# Reviewing a helical minibinder against a MerR-type HTH domain

## The two chains and the site

The target is a MerR-type helix-turn-helix (HTH) domain protein from Tetragenococcus, a member of a family of DNA-binding transcription regulators. The chain modelled here may be only one domain of it.

Target sequence: MSYSIGELAKIVGMTVHGLRFYEKEGLVTPERQGKNRIYSEEDKKWIEFLIHMKETGMSIEDMKKYTELRQLEDPPVEELMQLYFYIEKRYKNS

The binder is a 92-residue helical minibinder, and it is the first parent.

Starting binder sequence: MSKEEAKRRAREFLKEVAEEYEIDEKDYEEIEEKFGLSLEDVLEEVMSIIDEKWEAFKKAKDKKERRRIRRNIQGLIELRIVLIVLIRKEEQ

Predicted starting complex, target first:
């Protein structure tokens, strides 16, 4: 199943502008059909996860870092643990 | 969100990460058992397992084993993120 930017925005509770911003920042890379963005089911799931990361208090920069790490074949575990401890600190203090 | 809906979403995500990151069957079973309690109990179990995996990673020397542990940690960290959000969204 695929989604237009307008359809996906409604489903995930974002604005069209917000989705374009995520693309600009490299957080999501939808396919194009002509000029139109086409989001896959996998793109939708990934965007839903990005929203969760934002909801834990992660900055856009932290989200970009994790997005890059996730694309690596074998991301450094120390970077993964830094994220884990960072979120633990914020969760405990909330 | 109701506790039932939050648990359903958490279970669904657990299945997704367990498949993608090849989470150990023993760990999967331990996590799944805690859904009989609360999402907070599930979260505590996940964090305990992450801590164990991190200690094991520091001791592991075999490249294949280190990669396996690393992927497990990655999946469990993603699950933890979702659990934190779902716990906050539960009705109170």

Every structure and every binding outcome below was computed; none was measured.

The site is mostly helical. Target F49, H52, M53, E55 and T56 line one side, and target Y66 and R70 sit nearby. Target V77, L80, M81, Y84, I87, E88 and Y91 form a long, largely greasy strip with an acidic spot at E88. A loop, target E73 to P75, adds more negative charge. The binder covers this mainly with helix 4, supported by helix 3, while helix 1 reaches target F49 and R70.

## Helix 4 across the target's F49, R70 and E55

Trial 1 is K89R, near the end of helix 4. The K89R variant should bind the target more tightly than the starting design. Binder K89 forms a salt bridge with target E55, and R89 forms the same one. Arginine keeps the positive charge that suits an acidic partner, but the contacts don't show why it should do better than lysine. R89 is carried forward in the new parent.

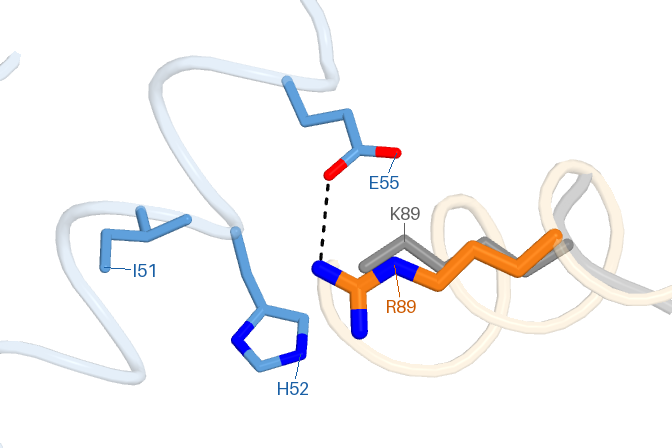
Close-up of K89R, with the old side chain gray, the new one orange and target residues I51, H52 and E55 blue. Each close-up shows one of several predicted models, with close polar atoms joined by dashes; the discussion ignores those that don't recur across predictions.

Trial 2 is V82K, in the middle of helix 4. Effect on affinity, V82K: strongly detrimental, by prediction. In the parent, binder V82 rests against target F49 and H52. K82 keeps H52 but loses F49, and binder Q74 drops its hydrogen bond to target Y66. The likely reason is that a charged side chain is a poor replacement for a greasy one beside an aromatic ring. The parent stays as it was.

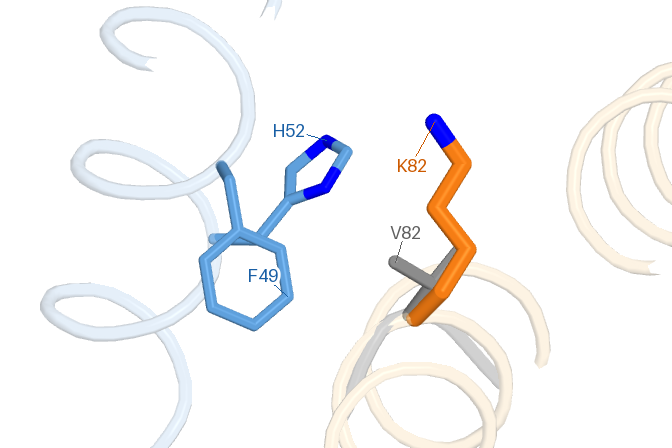
Close-up of V82K beside target residues F49 and H52.

Trial 3 combines E20Y + R70Y + I81V + I84F, one substitution on helix 1 and three on helix 4. Grafting this set onto the parent is predicted to loosen its grip on the target severely. In the parent, binder E20 pairs with target R70, and binder R70 pairs with target D74 while lying over P75 and V77. Binder I81 fills a pocket of target F49, H52, M53 and I87, and binder I84 meets target T56 and Y91. The variant's placement on the target can't be predicted reliably, so its new contacts can't be read. Both tyrosines remove a charge that had an opposite partner, which may contribute, but nothing here separates the four. The set is dropped.

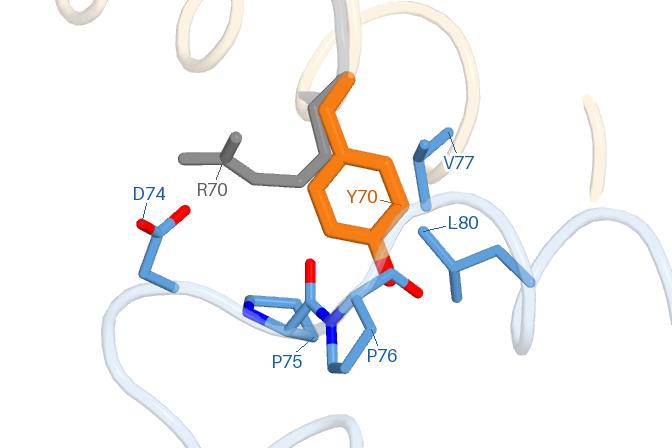
Close-up of R70Y, with the variant laid onto the earlier design's pose, near target residues D74, P75, P76, V77 and L80.

Trial 4 is R70N, a single substitution at one of those positions. Here's what R70N is predicted to do to this binder: it lowers affinity. N70 still hydrogen-bonds to the backbone of target P75, but the salt bridge with target D74 is gone, as is the packing on D74, P75 and V77. Elsewhere, binder L43 leaves target Y91, binder D51 loses its hydrogen bond to target Y84, and binder Q74 loses its bond to target Y66. Asparagine is shorter and uncharged, so it probably can't replace arginine beside this acidic loop. R70 stays in the parent.

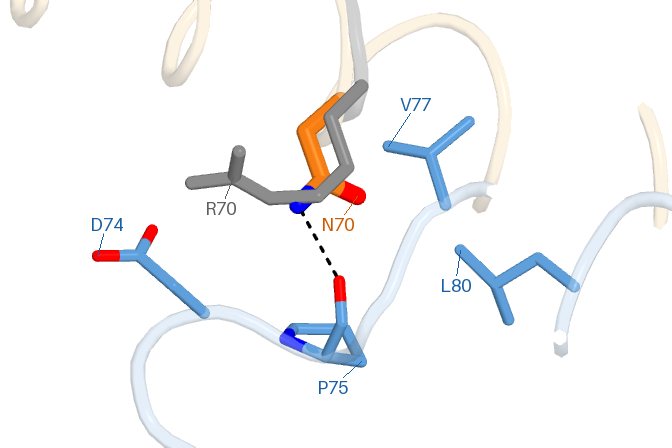
Close-up of R70N beside target residues D74, P75, V77 and L80.

Trial 5 is E78Y, also on helix 4. The E78Y variant's grip on the target is predicted to be far looser than before. Binder E78 does several jobs in the parent: it forms a salt bridge with target R70, hydrogen-bonds to target Y66 and packs against Y66 and F49. No dependable placement is predicted for the variant, so what Y78 touches is unknown. Tyrosine is bulkier and has no negative charge to offer target R70, which is a plausible cause. The parent is unchanged.

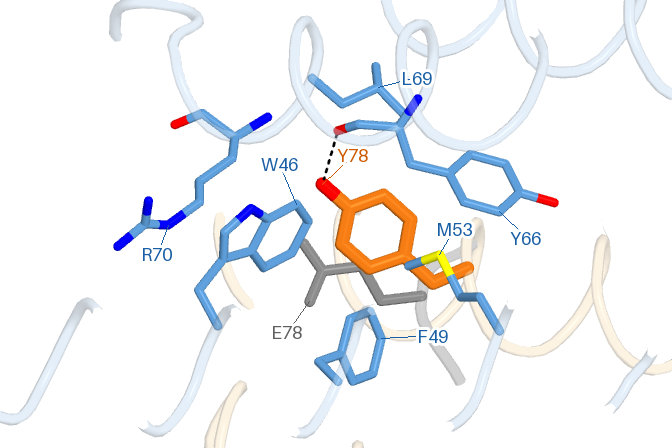
Close-up of E78Y among target residues W46, F49, M53, Y66, L69 and R70.

## Helix 3 and the greasy center

Trial 6 is W54E, on helix 3. The W54E variant should bind the target less tightly than the parent. Binder W54 covers target V77 and M81; E54 keeps only M81. There are gains nearby, with binder M47 now packing on target Y84 and binder R80 forming a salt bridge with target E88, though binder D51 loses its hydrogen bond to Y84. The predicted loss suggests that those gains don't make up for putting a charge where a large aromatic had covered greasy residues. W54 is kept.

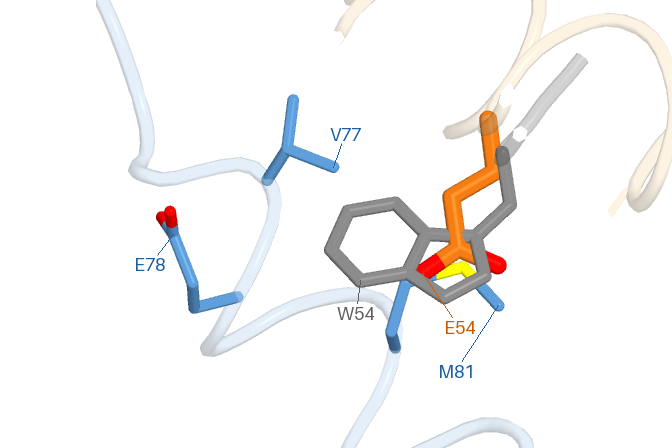
Close-up of W54E beside target residues V77 and M81 and binder residue E78.

Trial 7 combines W54V + Q74Y + E78V + I81E, with the first on helix 3 and the rest on helix 4. Effect on affinity, W54V + Q74Y + E78V + I81E: heavily detrimental, by prediction. The parent residues cover much of the center. W54 sits on target V77 and M81, Q74 bonds to target Y66 and packs on L80, E78 pairs with target R70, and I81 fills the pocket around F49. Again the variant has no trustworthy placement. E81 would bring a charge to a mostly greasy pocket and V78 would remove one facing target R70, but the blame can't be divided. None of the four is carried forward.

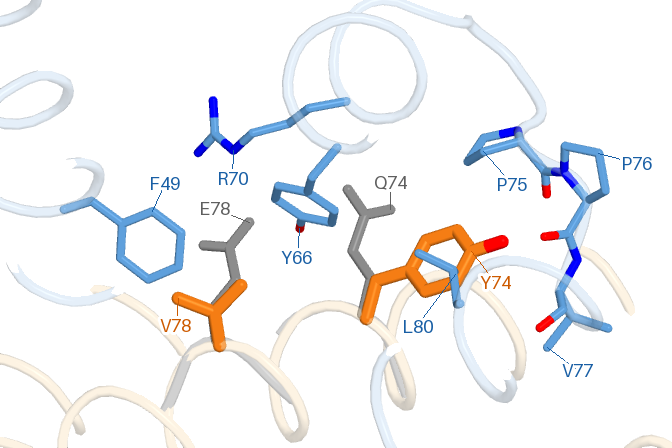
Close-up of Q74Y and E78V, with the variant laid onto the earlier design's pose, near target residues F49, Y66, R70, P75, P76, V77 and L80.

Trial 8 is I81W, at the same pocket. Grafting I81W onto the parent is predicted to loosen its grip on the target greatly. W81 still packs on target F49, M53 and I87 and adds Y66, but it gives up H52. Around it, binder W54 turns to binder E78 and binder R80 gains a salt bridge with target E88, while binder L43, D51 and Q74 lose their contacts with target Y91, Y84 and Y66. The side chain is still greasy, so its size is the likelier problem. I81 remains.

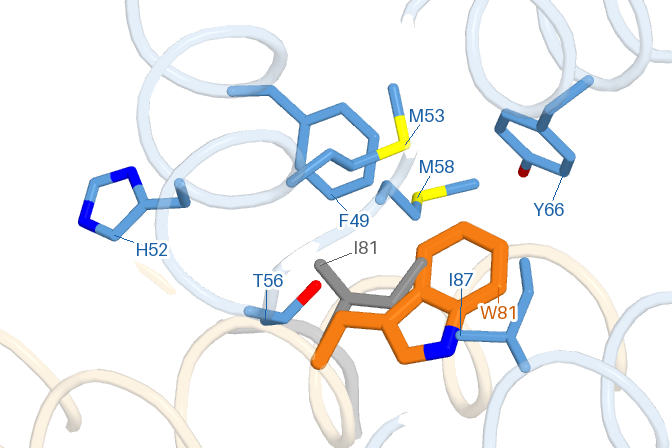
Close-up of I81W among target residues F49, H52, M53, T56, M58, Y66 and I87.

## The Y84 and E88 edge

Trial 9 is M47K, on helix 3. Here's what M47K is predicted to do to this binder: it raises affinity. Binder M47 only grazes target Y84, whereas K47 packs against target E88. Binder R80 also forms a salt bridge with E88, giving up its hydrogen bond to the backbone of Y84, and binder I50 moves off target M81. Positive charge near an acidic residue is a reasonable explanation. K47 joins R89 in the new parent.

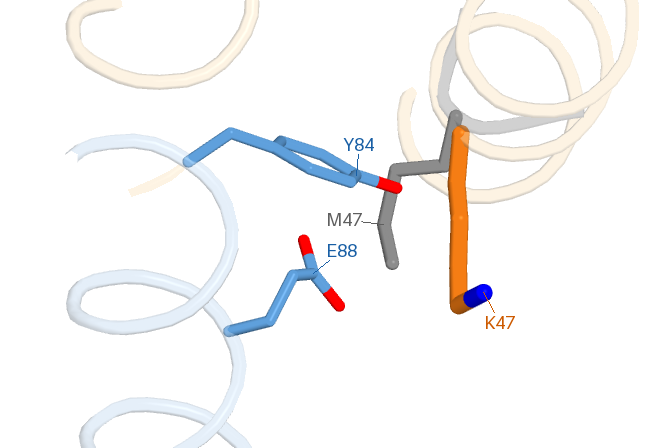
Close-up of M47K beside target residues Y84 and E88.

Trial 10 combines D51F + E78A + R80F + R89D, with one substitution on helix 3 and three on helix 4. The variant's grip on the target is predicted to be far looser than before. F51 and D89 find no lasting partner, so the hydrogen bond to target Y84 and the salt bridge with target E55 both go. A78 keeps only F49, losing target Y66 and R70. F80 packs on target Y84, I87 and E88, but without R80's salt bridge. Binder E20 and Y21 also let go of target R70. The set removes several charges that had opposite partners, a likely cause overall, though no single substitution can be blamed. The parent stands.

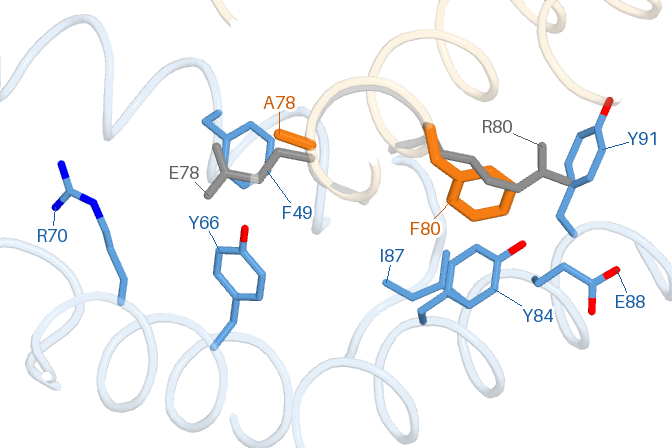
Close-up of R80F and E78A near target residues F49, Y66, R70, Y84, I87, E88 and Y91.

Trial 11 is I81F, back in the F49 pocket. The I81F variant should bind the target far less tightly than the parent. F81 holds target F49, M53 and I87 and adds M58, but loses H52. Binder F13 comes away from target F49, L43 from Y91, and D51 from Y84, despite a new salt bridge between binder K47 and target E88. As with tryptophan, an aromatic ring seems too large here. I81 stays.

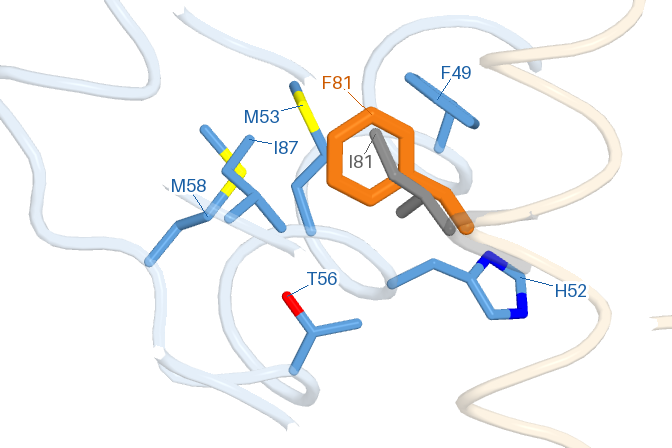
Close-up of I81F among target residues F49, H52, M53, T56, M58 and I87.

Trial 12 combines V17I + Y21F + K47M + R80L, spread over helices 1, 3 and 4. Effect on affinity, V17I + Y21F + K47M + R80L: beneficial, by prediction. Position 17 has no steady target contact before or after. F21 loses Y21's hydrogen bond to target R70 and barely reaches it. M47 packs on target Y84 and hydrogen-bonds to it through the binder's own backbone. L80 gives up the salt bridge with target E88 and packs on Y84 and I87. Binder I50 and I73 now sit on target M81, though binder D51 lies close to E88, a like charge. Greasy L80 plausibly suits Y84 and I87, but the gain belongs to the set. All four go into the new parent, which returns position 47 to methionine.

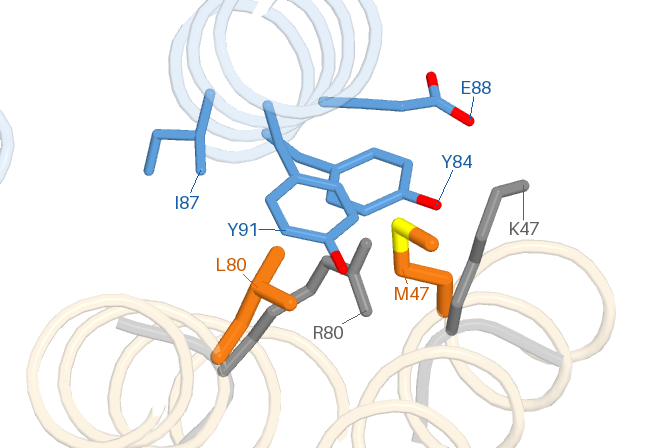
Close-up of R80L and K47M beside target residues Y84, I87, E88 and Y91.

## Helix 1 and the outer contacts

Trial 13 combines F13Y + F21M + I73E + I87V, two substitutions on helix 1 and two on helix 4. Grafting this set onto the parent is predicted to loosen its grip on the target. Y13 only brushes target F49, where F13 packed firmly. M21 touches target R70 as faintly as F21 did, and V87 loses a faint touch on target Y91. Binder E73 has only weak contact with target L80 and M81, where I73 had packed on M81. Binder M47 and I50 also lose packing. A charge facing greasy residues may be part of the cause, but the substitutions aren't separated. The parent is retained.

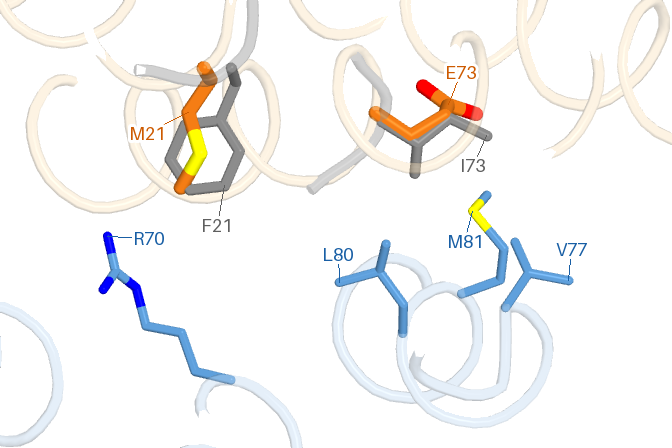
Close-up of I73E and F21M near target residues R70, V77, L80 and M81.

Trial 14 is E20D, on helix 1. Here's what E20D is predicted to do to this binder: it leaves affinity about unchanged. D20 loses the salt bridge between E20 and target R70, probably because aspartate is shorter. Binder R70 shifts its hydrogen bond from the backbone of target E73 to that of P75 and leaves target L80. The flat result suggests that the E20 salt bridge matters little in this parent. E20 stays.

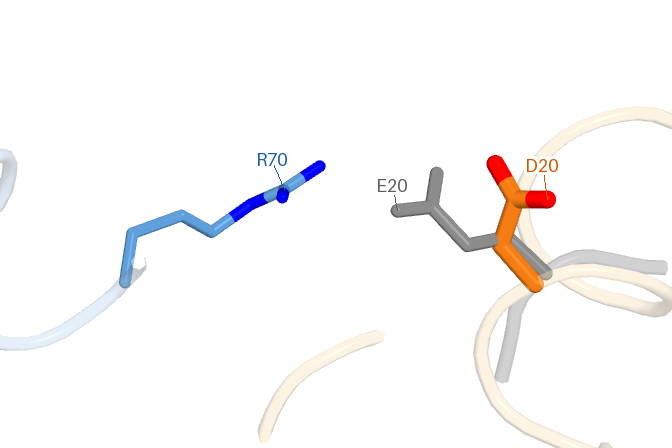
Close-up of E20D beside target residue R70.

Trial 15 is I87A, near the end of helix 4. The I87A variant's grip on the target is predicted to be about as tight as before. Binder I87 has only slight contact with target Y91, and A87 has none. Binder R70 makes the same shift from E73 to P75 as in the previous trial. Trimming a side chain that did little at the interface would be expected to cost little. The parent doesn't change.

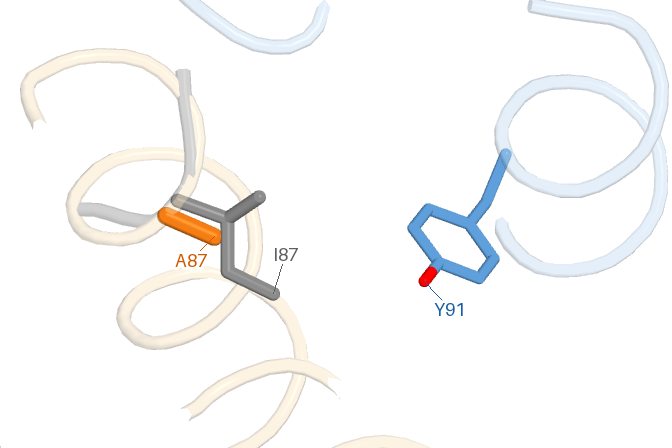
Close-up of I87A beside target residue Y91.

Trial 16 combines F13Y + F57Y + E78D + V85I, across helices 1, 3 and 4. The variant should bind the target far less tightly than the parent. Many contacts survive: Y57 still packs on target V77, D78 keeps its salt bridge with target R70 and its hydrogen bond to Y66, and I85 adds T56 to H52 and E55. Against that, Y13 barely meets target F49, D78 no longer packs on Y66 or R70, and binder Q74 loses its bond to Y66. These changes don't fully explain so large a drop, and no one substitution can be singled out. The set is set aside.

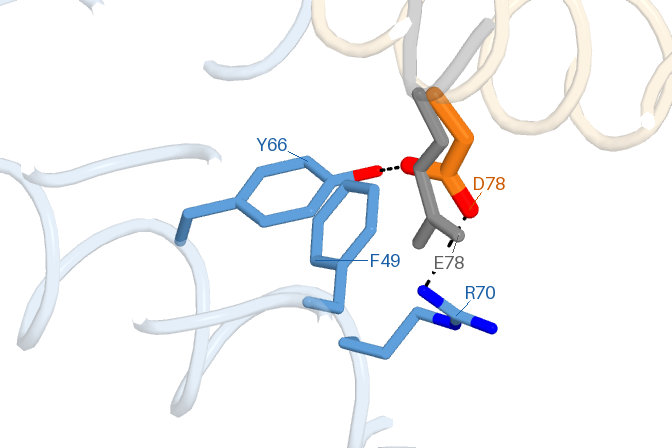
Close-up of E78D beside target residues F49, Y66 and R70.

Trial 17 is M47N, on helix 3. Effect on affinity, M47N: little or none expected. N47 still packs on target Y84 and hydrogen-bonds to it. Binder D51 loses its own bond to Y84 but also its closeness to the like-charged E88. Asparagine is polar, and keeping Y84 engaged may be why the swap costs nothing. M47 remains in the parent.

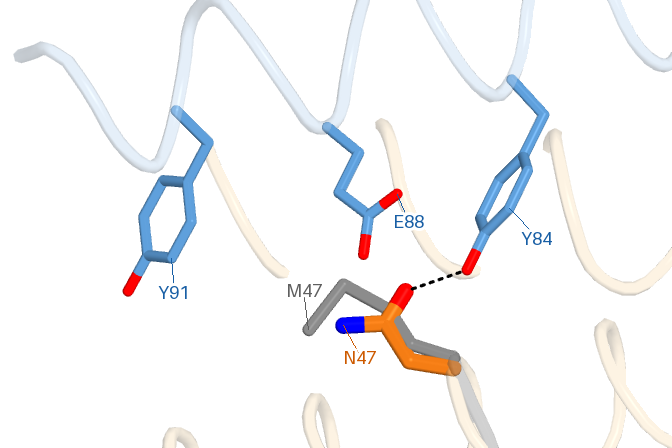
Close-up of M47N beside target residues Y84, E88 and Y91.

Trial 18 is F57D, also on helix 3. Grafting F57D onto the parent is predicted to leave its grip on the target about the same. D57 still packs on target V77. Binder W54 trades V77 for target F85, binder R67 reaches target D74, and binder I73 adds target L80. The retained V77 contact and these small trades fit a flat result. The parent is kept.

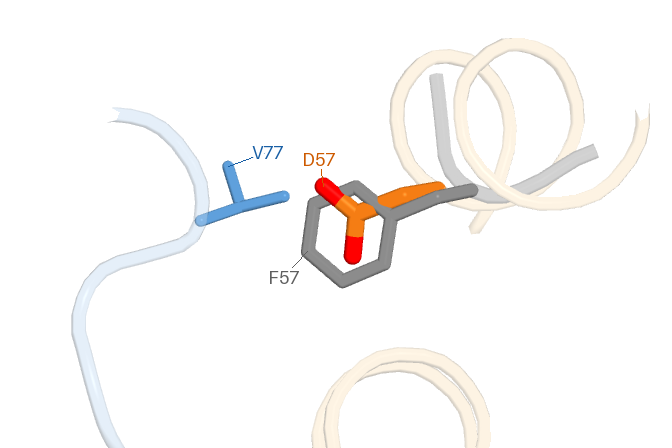
Close-up of F57D beside target residue V77.

## The design that stands

The best design is the one from trial 12. It differs from the start by V17I + Y21F + R80L + K89R, and it is predicted to bind far more tightly.

Final binder sequence: MSKEEAKRRAREFLKEIAEEFEIDEKDYEEIEEKFGLSLEDVLEEVMSIIDEKWEAFKKAKDKKERRRIRRNIQGLIELLIVLIVLIRREEQ

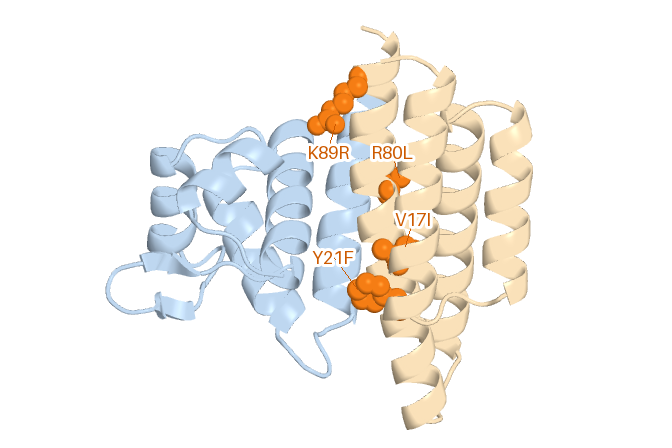
The whole final complex, with the target pale blue, the binder pale orange and the side chains that differ from the start as orange spheres.

## What this target wants from a binder

The predictions favor a helix 4 that is greasy in the middle and charged at chosen points. Position 81 wants isoleucine in the pocket of target F49, H52, M53 and I87; phenylalanine and tryptophan are both strongly disfavored there. Position 82 wants a small greasy residue such as valine, not lysine.

Charge should match its partner. Arginine at 70 suits the acidic loop around target D74, and asparagine falls short. Glutamate at 78 suits target R70 and Y66; tyrosine is strongly disfavored, and every set that altered this position also did badly. At 89, facing target E55, arginine is favored over lysine.

On helix 3, tryptophan at 54 is preferred to glutamate over target V77 and M81. Position 47 is more forgiving: lysine helped in one parent, and methionine and asparagine are about equal in a later one. Leucine at 80 belongs to the best design, but its own share of the gain is untested.

Positions 20, 57 and 87 each accepted a single substitution at little predicted cost, so they are reasonable places to make changes for other reasons. Phenylalanine at 13 is worth keeping for now: tyrosine appeared only in sets that lost, which is a caution and not proof.